Substitutions in a nanobody against a RelE/ParE family toxin

The target is a type II toxin-antitoxin system RelE/ParE family toxin from a Dehalococcoidia bacterium: MSQTDADRVLSALERYAETGQGDVKPLRGMNNVRRLRHGDYRVFFVVNRVEHRIEVASVRHRREANR

The starting nanobody, numbered sequentially like the target, is: QVQLQESGGGLVQAGGSLTLSCAVSGLIDSIAFNGWFRQAPGKEREFVAAITSTGLITYYTDSVKGRFTISRDNAKNTVFLQMNSLKPEDTAVYYCAASRSRNLLLVGLPSQYDYWGQGTQVTVSS

Computed backbone of the complex, before any changes:
């Protein structure tokens, strides 16, 4: 992940945590897991309502999704 | 530079709880992540948990999910690791670390952390 891509992905995830805005969809069959899509990256996470935080489960690159 | 000082380690019985603290000082504006790592004798240092400097995003290794909680106090520049339901397998030296990198893929790698504390021993008896 380039420094520019890393910065953009983290910023997108933080924006979602603060505002609810972003390319986020729930994963079917996975309780409370959501996916944020930004460029070639997919961030899988759970929202912690008690602490108002996101718990990241994994970060995947588009090419790695074919595995 | 950034200085990190852990506290709160000790001896606890299995099933018990312990809170680790990490005081962060110095040129902290460059820090993107704070993390906790641990190293048991004869093993490599392993990732436990991380939190962004904003406090909004957290990461946990699978073996501690549901038992450990990372948090921070923005006003005091202190990072915490609340450890509940402790097991003998959690016995290790716990290190606080800080990273300038914003790379989410590499948050679990010790090589990505620029600053480290001295470590605090946690011993969980059976």
């Amino acid at each position: 992940m380039s420094q520019t891509d890393a910065d953009r992905v983290l910023s997108a995830l933080e924006r979602y945590a603060e505002t609810g805005q972003g390319d986020v969809k729930p994963l079917r069959g996975m309780n409370n897991v959501r996916r944020l899509r930004h460029g070639d990256y997919r961030v899988f996470f759970v929202v912690n309502r008690v602490e108002h935080r996101i718990e990241v489960a994994s970060v995947r690159h588009r090419r790695e999704a074919n595995r | 530079q950034v200085q990190l000082q852990e506290s709160g380690g000790g001896l606890v019985q299995a099933g018990g709880s312990l809170t680790l603290s990490c005081a962060v000082s110095g040129l902290i504006d460059s820090i993107a992540f704070n993390g906790w790592f641990r190293q048991a004798p004869g093993k490599e240092r392993e990732f436990v948990a991380a939190i962004t400097s904003t406090g909004l995003i957290t990461y946990y290794t699978d073996s501690v999910k549901g038992r450990f909680t990372i948090s921070r106090d923005n006003a005091k520049n202190t990072v915490f690791l609340q450890m509940n339901s402790l097991k003998p397998e959690d016995t290790a030296v716990y290190y606080c670390a800080a990273s300038r990198s914003r790379n989410l893929l590499l948050v679990g790698l010790p090589s990505q952390y620029d600053y480290w504390g001295q470590g605090t021993q946690v011993t969980v008896s059976s």

All structures and binding effects here are model predictions, and experiments might show something different.

It seems that lysine in place of Arg102, in the nanobody's CDR3, is inconsequential for predicted binding. The arginine forms a salt bridge with the target's Asp7, rests against its Leu10 and hydrogen-bonds to its Ser11. Lysine gives up the hydrogen bond but keeps the other two interactions, which suggests that the positive charge matters more than the group carrying it. The starting design remains the baseline.

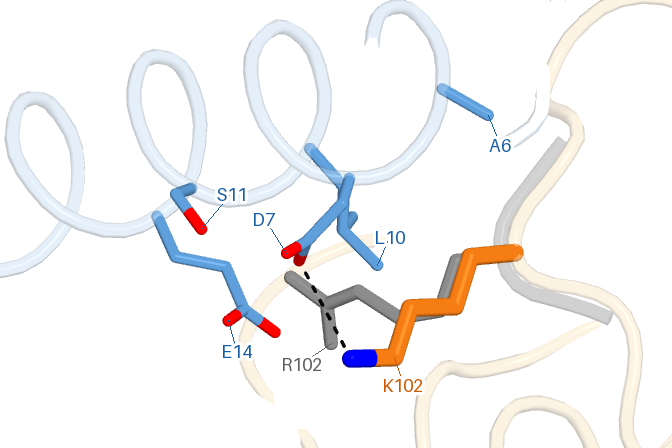
Lysine (orange) in place of Arg102 (gray), with the target's Ala6, Asp7, Leu10, Ser11 and Glu14 in blue. Here and below, any dashes link polar atoms that lie close in one sampled model; the description keeps to bonds found in a majority of the models.

For binding to the target, isoleucine in place of Leu56, in CDR2, is predicted to be harmful. Leucine lies against the target's helical Ala17 and Glu18 while its backbone pairs with the target's Ile54. Isoleucine keeps the pairing and the Glu18 contact but misses Ala17, and the nanobody's Thr54 and Ile57 each lose an interaction too. Branching right beside the backbone probably fits this spot poorly. Leucine stays.

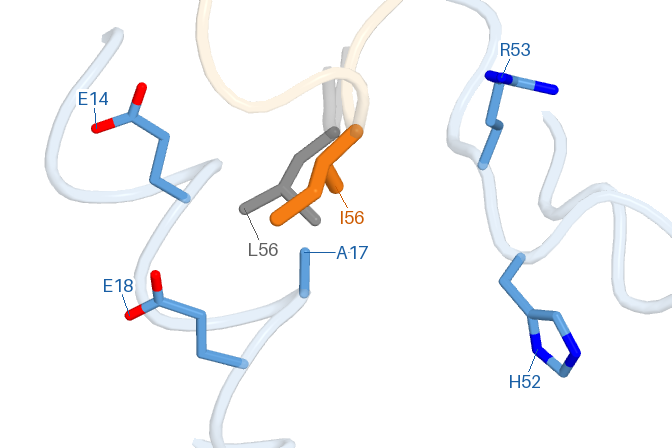
Isoleucine in place of Leu56, with the target's Glu14, Ala17, Glu18, His52 and Arg53.

The next step puts tyrosine in place of Phe33, in CDR1, and leucine in place of Thr58, in CDR2. What the pair does is reduce predicted binding. Phe33 touches the target's Leu10, whereas tyrosine finds no lasting partner. Leu58 preserves the backbone pairing with the target's Ile54 and Val56 and leans on its Arg53, but lacks the hydroxyl that lets threonine make a further hydrogen bond to that Ile54 backbone. Either loss could be responsible, and neither substitution is kept.

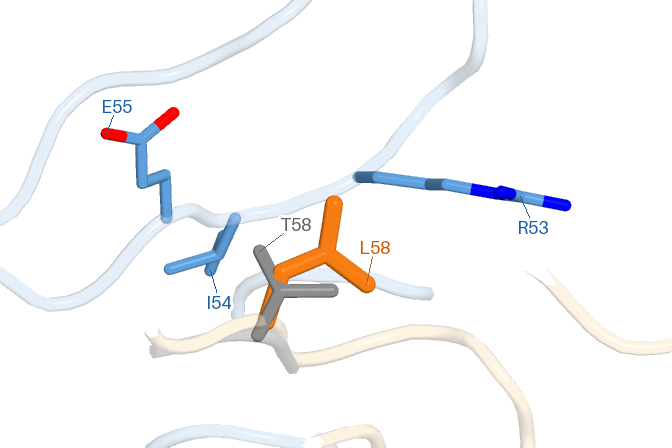
Leucine in place of Thr58, with the target's Arg53, Ile54 and Glu55.

The mutant with tyrosine in place of Asn103, in CDR3, looks like a large step backward in the predictions. Asparagine sits against Met1 and Ala6 at the target's amino terminus. The variant cannot be placed reliably on the target, so there are no new contacts to compare, though an aromatic ring may simply be too bulky here. The baseline is unchanged.

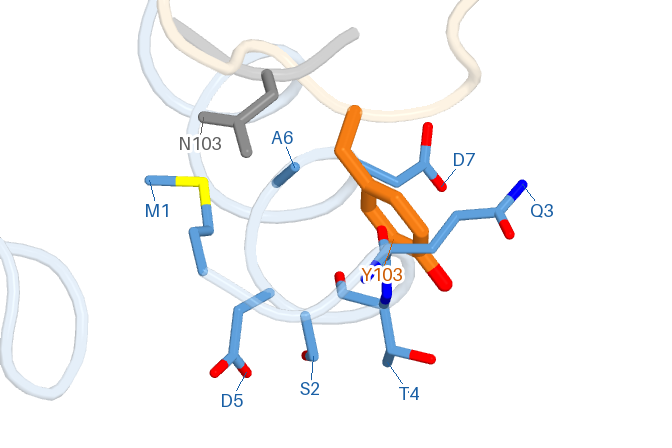
Tyrosine in place of Asn103, overlaid on the earlier design's pose, with the target's Met1 through Asp7.

Aspartate in place of Leu56 yields a far looser predicted binder. No dependable pose emerges, leaving the explanation to general chemistry. Aspartate would remove the nonpolar surface that covers the target's Ala17 and bring a negative charge close to its Glu14 and Glu18. Leucine is retained.

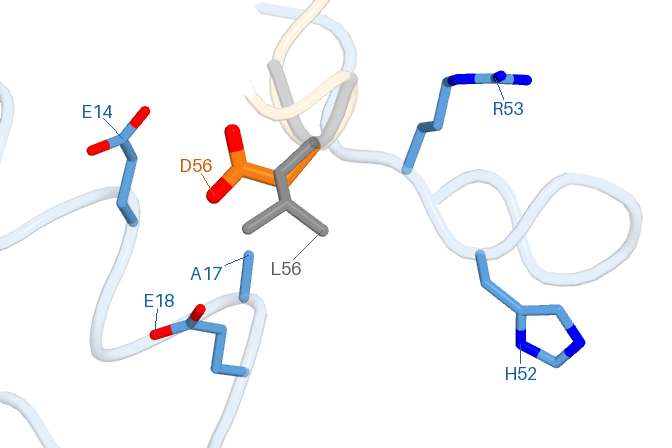
Aspartate in place of Leu56, overlaid on the earlier design's pose, with the target's Glu14, Ala17, Glu18, His52 and Arg53.

In the variant with leucine in place of Arg102, the modelled interaction is weakened. Leucine still meets the target's Leu10, and its backbone picks up a hydrogen bond to the target's Gln3, but the links to Asp7 and Ser11 are gone. Since lysine also loses the Ser11 bond without penalty, the missing salt bridge with Asp7 is the likelier cause. The substitution is dropped.

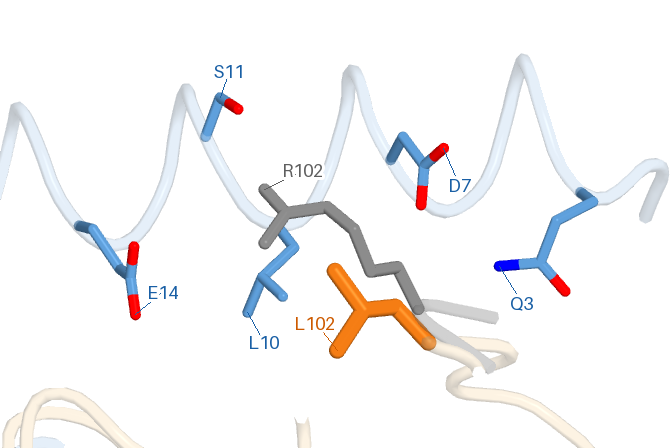
Leucine in place of Arg102, with the target's Gln3, Asp7, Leu10, Ser11 and Glu14.

It seems that leucine in place of Ile57, in CDR2, together with tyrosine in place of Arg102, is strongly unfavorable to predicted binding. In the baseline, Ile57 nestles among the target's Leu13, Glu14 and Ile54, where helix meets strand. The variant's position on the target is too uncertain to interpret. Tyrosine cannot supply a charge for the target's Asp7, and leucine may fit the junction differently, but the effects cannot be separated. Both are set aside.

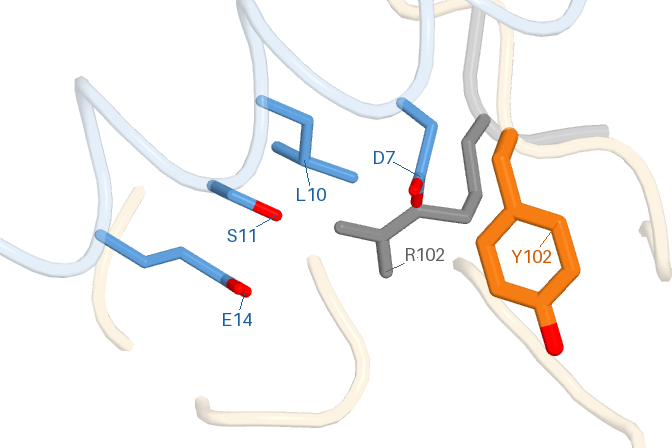
Tyrosine in place of Arg102, overlaid on the earlier design's pose, with the target's Asp7, Leu10, Ser11 and Glu14.

For binding to the target, arginine in place of Gly108, in CDR3, is predicted to be beneficial. Glycine makes no consistent contact, while arginine reaches the backbone of the target's Ala57 and hydrogen-bonds to it. The nanobody's Thr54 and Leu56 also settle against the target's Glu14. A long hydrogen-bond donor apparently adds an anchor on the strand without giving up an existing one. This variant becomes the baseline.

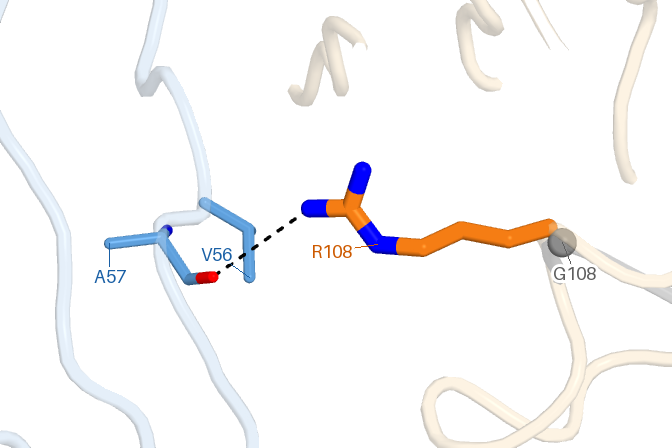
Arginine in place of Gly108, with the target's Val56 and Ala57.

What arginine in place of Leu104 and lysine in place of Leu105 do together is sharply reduce predicted binding. In the baseline, these CDR3 leucines cover nonpolar parts of the target: Leu104 touches Val9, Leu10 and Val59, and Leu105 touches Met1 and Val59. The double variant has no trustworthy pose. Burying charge against such residues is probably costly, although this step cannot show which position objects. Neither substitution is carried forward.

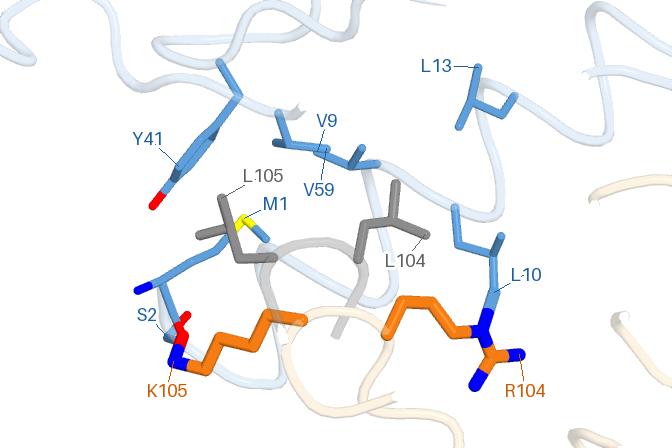
Arginine in place of Leu104 and lysine in place of Leu105, with the target's Met1, Ser2, Val9, Leu10, Leu13, Tyr41 and Val59.

Lysine in place of Arg102, now tried with Arg108 present, looks like an improvement in the predictions. Lysine again trades away the hydrogen bond to the target's Ser11 and keeps the Asp7 salt bridge, and this time it lies along Ala6 as well as Asp7 and Leu10. That added contact may help, but it hardly explains why the same substitution is neutral in the starting design. A substitution's effect can depend on its background. Lys102 joins the baseline.

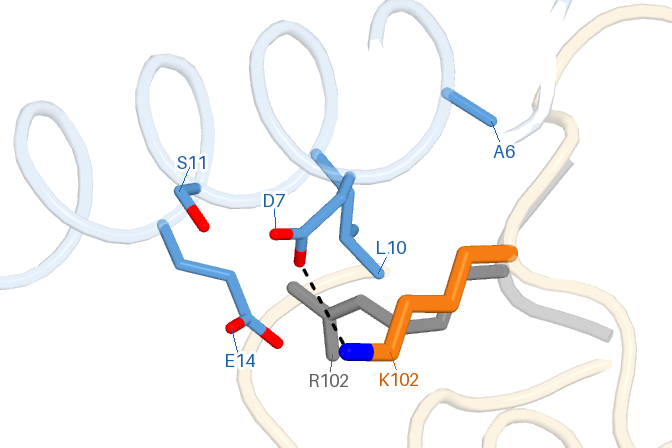
Lysine in place of Arg102, with the target's Ala6, Asp7, Leu10, Ser11 and Glu14.

Serine in place of Tyr59, in CDR2, yields a looser predicted binder. The tyrosine rests on the target's Val56, which serine only grazes. The nanobody's Phe33 and Thr52 gain contact with the target's Leu10, while its Leu104 slips off the target's Val9. A small polar side chain probably leaves too much of the valine at target position 56 uncovered. Tyrosine stays.

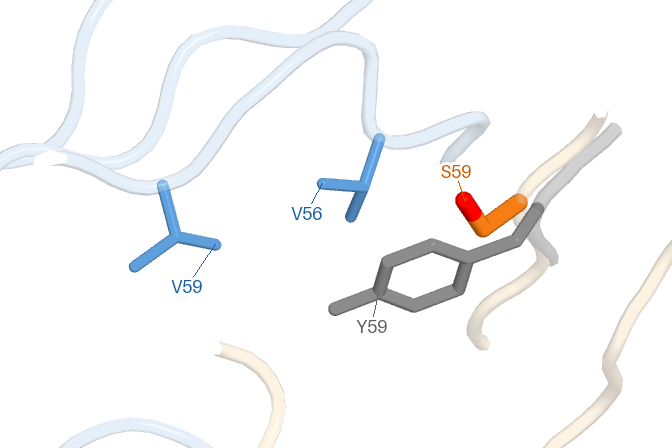
Serine in place of Tyr59, with the target's Val56 and Val59.

In the variant with methionine in place of Leu56, the modelled interaction is preserved. Methionine touches the target's Glu14, Ala17 and Glu18 just as leucine does, and keeps the backbone pairing with its Ile54. Taken with the isoleucine and aspartate results, this suggests a preference for a nonpolar side chain that does not branch next to the backbone. With nothing gained, the baseline keeps leucine.

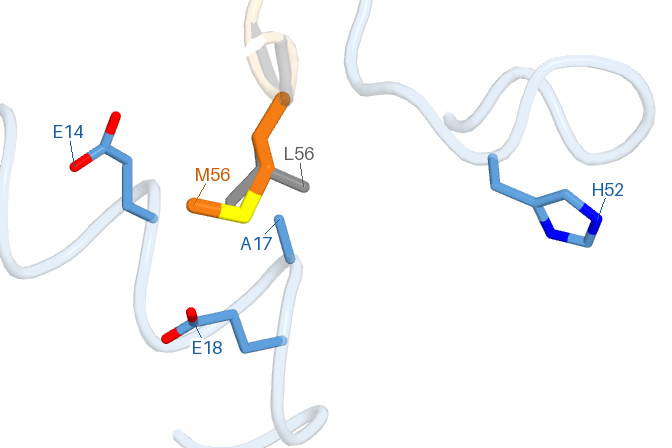
Methionine in place of Leu56, with the target's Glu14, Ala17, Glu18 and His52.

It seems that serine in place of Thr54, in CDR2, combined with arginine in place of Leu105, is favorable to predicted binding. Serine keeps threonine's hydrogen bond to the target's Glu14, though with less packing there. Arginine retains leucine's contacts with the target's Met1 and Val59, adds Tyr41, and forms a salt bridge with Glu64. Its long stem can serve as a nonpolar surface while its tip reaches the acid. That is a plausible source of the gain, but neither substitution is tested alone. It also hints that position 104 is the trouble in the earlier doubly charged variant. Both substitutions enter the baseline.

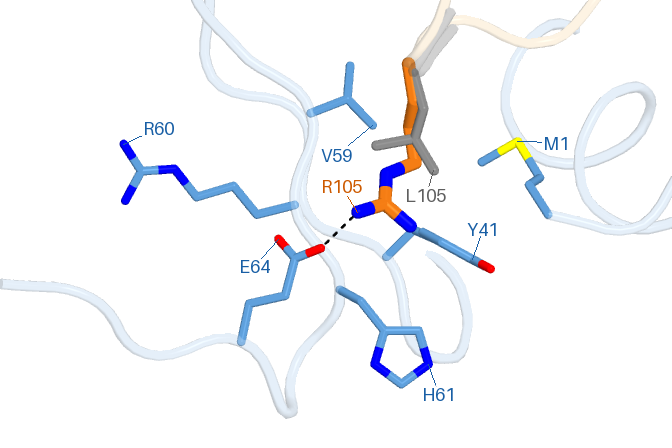
Arginine in place of Leu105, with the target's Met1, Tyr41, Val59, Arg60, His61 and Glu64.

For binding to the target, aspartate in place of Asn103, along with glycine in place of Arg108, is predicted to be harmful. Aspartate touches the target's Met1 as asparagine does. Glycine forfeits the hydrogen bond to the backbone of the target's Ala57, and the nanobody's Ile51 loses touch with the target's Arg53. Undoing the helpful arginine could account for the decline, so aspartate's own effect stays unknown. The baseline stands.

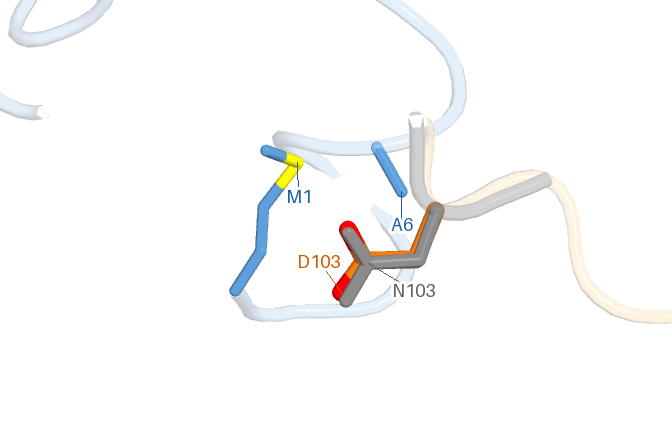
Aspartate in place of Asn103, with the target's Met1 and Ala6.

What lysine in place of Ser54 does is leave predicted binding about as it was. Serine's hydrogen bond to the target's Glu14 gives way to a salt bridge and packing with the same residue. Meanwhile the nanobody's Ile57 loses contact with the target's Ile54, and its Leu104 with the target's Val59. These losses may offset the charge pair, and an exposed salt bridge often adds little anyway. Serine is kept.

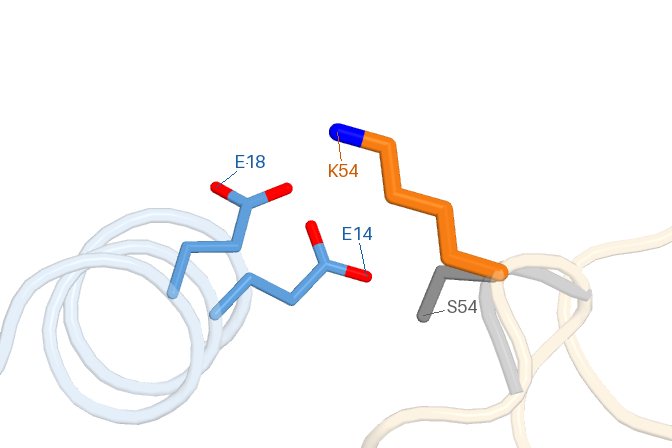
Lysine in place of Ser54, with the target's Glu14 and Glu18.

The mutant with glutamate in place of Ser54 looks like a large step backward in the predictions. The hydrogen bond to the target's Glu14 disappears, and in the new pose the glutamate only brushes the target's Val56, Ala57 and Ser58. The nanobody's Lys102 and Leu104 lose contacts as well. Threonine, serine and lysine can all donate a hydrogen bond to Glu14, whereas another acid probably repels it. The substitution is discarded.

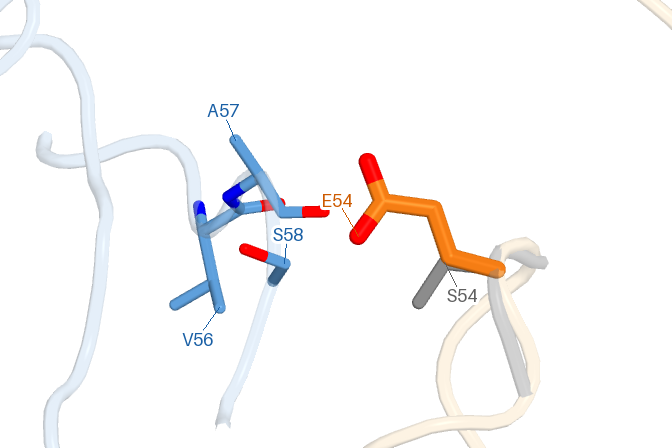
Glutamate in place of Ser54, with the old binder overlaid on the new pose and the target's Val56, Ala57 and Ser58 drawn.

Isoleucine in place of Tyr59 and alanine in place of Leu104, applied together, yield a far looser predicted binder. Isoleucine still rests on the target's Val56. Alanine, however, leaves the target's Val9 and Leu10 and scarcely reaches its Val59, and the nanobody's Lys102 comes away from the target's Ala6. The emptied space at position 104 is the more likely cause, though isoleucine may contribute. Neither is adopted.

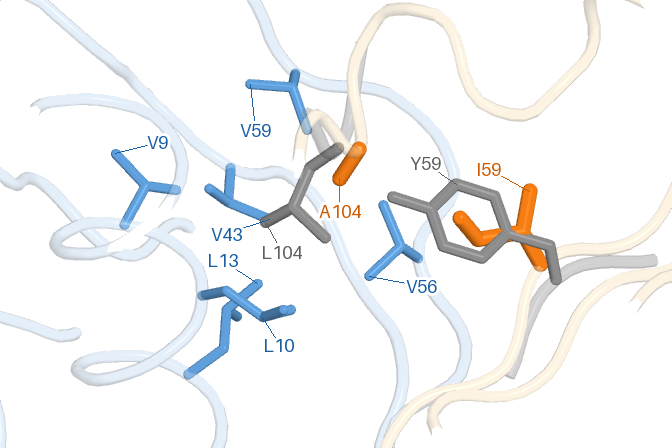
Alanine in place of Leu104 and isoleucine in place of Tyr59, with the target's Val9, Leu10, Leu13, Val43, Val56 and Val59.

The best design overall carries Ser54, Lys102, Arg105 and Arg108. It is predicted to bind far better than the starting nanobody, with a confidently modelled interface.

Its sequence is: QVQLQESGGGLVQAGGSLTLSCAVSGLIDSIAFNGWFRQAPGKEREFVAAITSSGLITYYTDSVKGRFTISRDNAKNTVFLQMNSLKPEDTAVYYCAASRSKNLRLVRLPSQYDYWGQGTQVTVSS

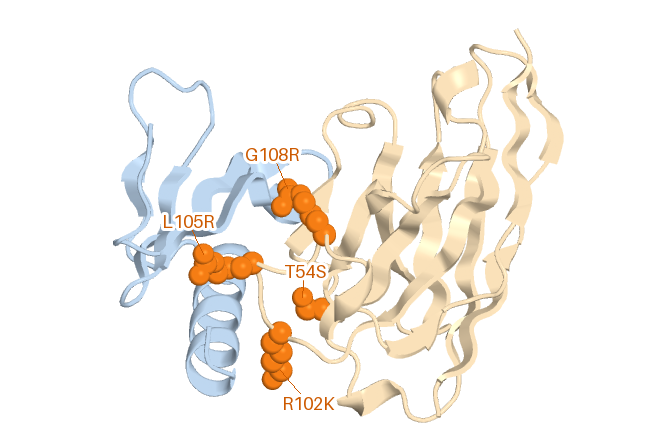
The whole final complex, with the target in pale blue, the nanobody in pale orange and the side chains that differ from the start as orange spheres.

Against this target, the predictions favor a nanobody whose CDR2 backbone, at positions 56 and 58, pairs with the target's strand at Ile54 and Val56, with nonpolar side chains around it. Nanobody position 56 suits leucine or methionine, and position 59 needs enough bulk to cover the target's Val56. Ile57, Thr58 and Leu104 are worth keeping, the last for its reach across the target's Val9, Leu10 and Val59, although all three are changed only in pairs of substitutions.

Around that core, the predictions favor hydrogen-bond donors and positive charges on the nanobody: a hydroxyl or lysine at 54 for the target's Glu14, lysine or arginine at 102 for its Asp7, arginine at 108 for its Ala57 backbone and, with less certainty, arginine at 105 for its Glu64. They disfavor acids at nanobody positions 54 and 56, isoleucine at 56, serine at 59, loss of the charge at 102, a bulky ring at 103 and, probably, a small or charged side chain at 104.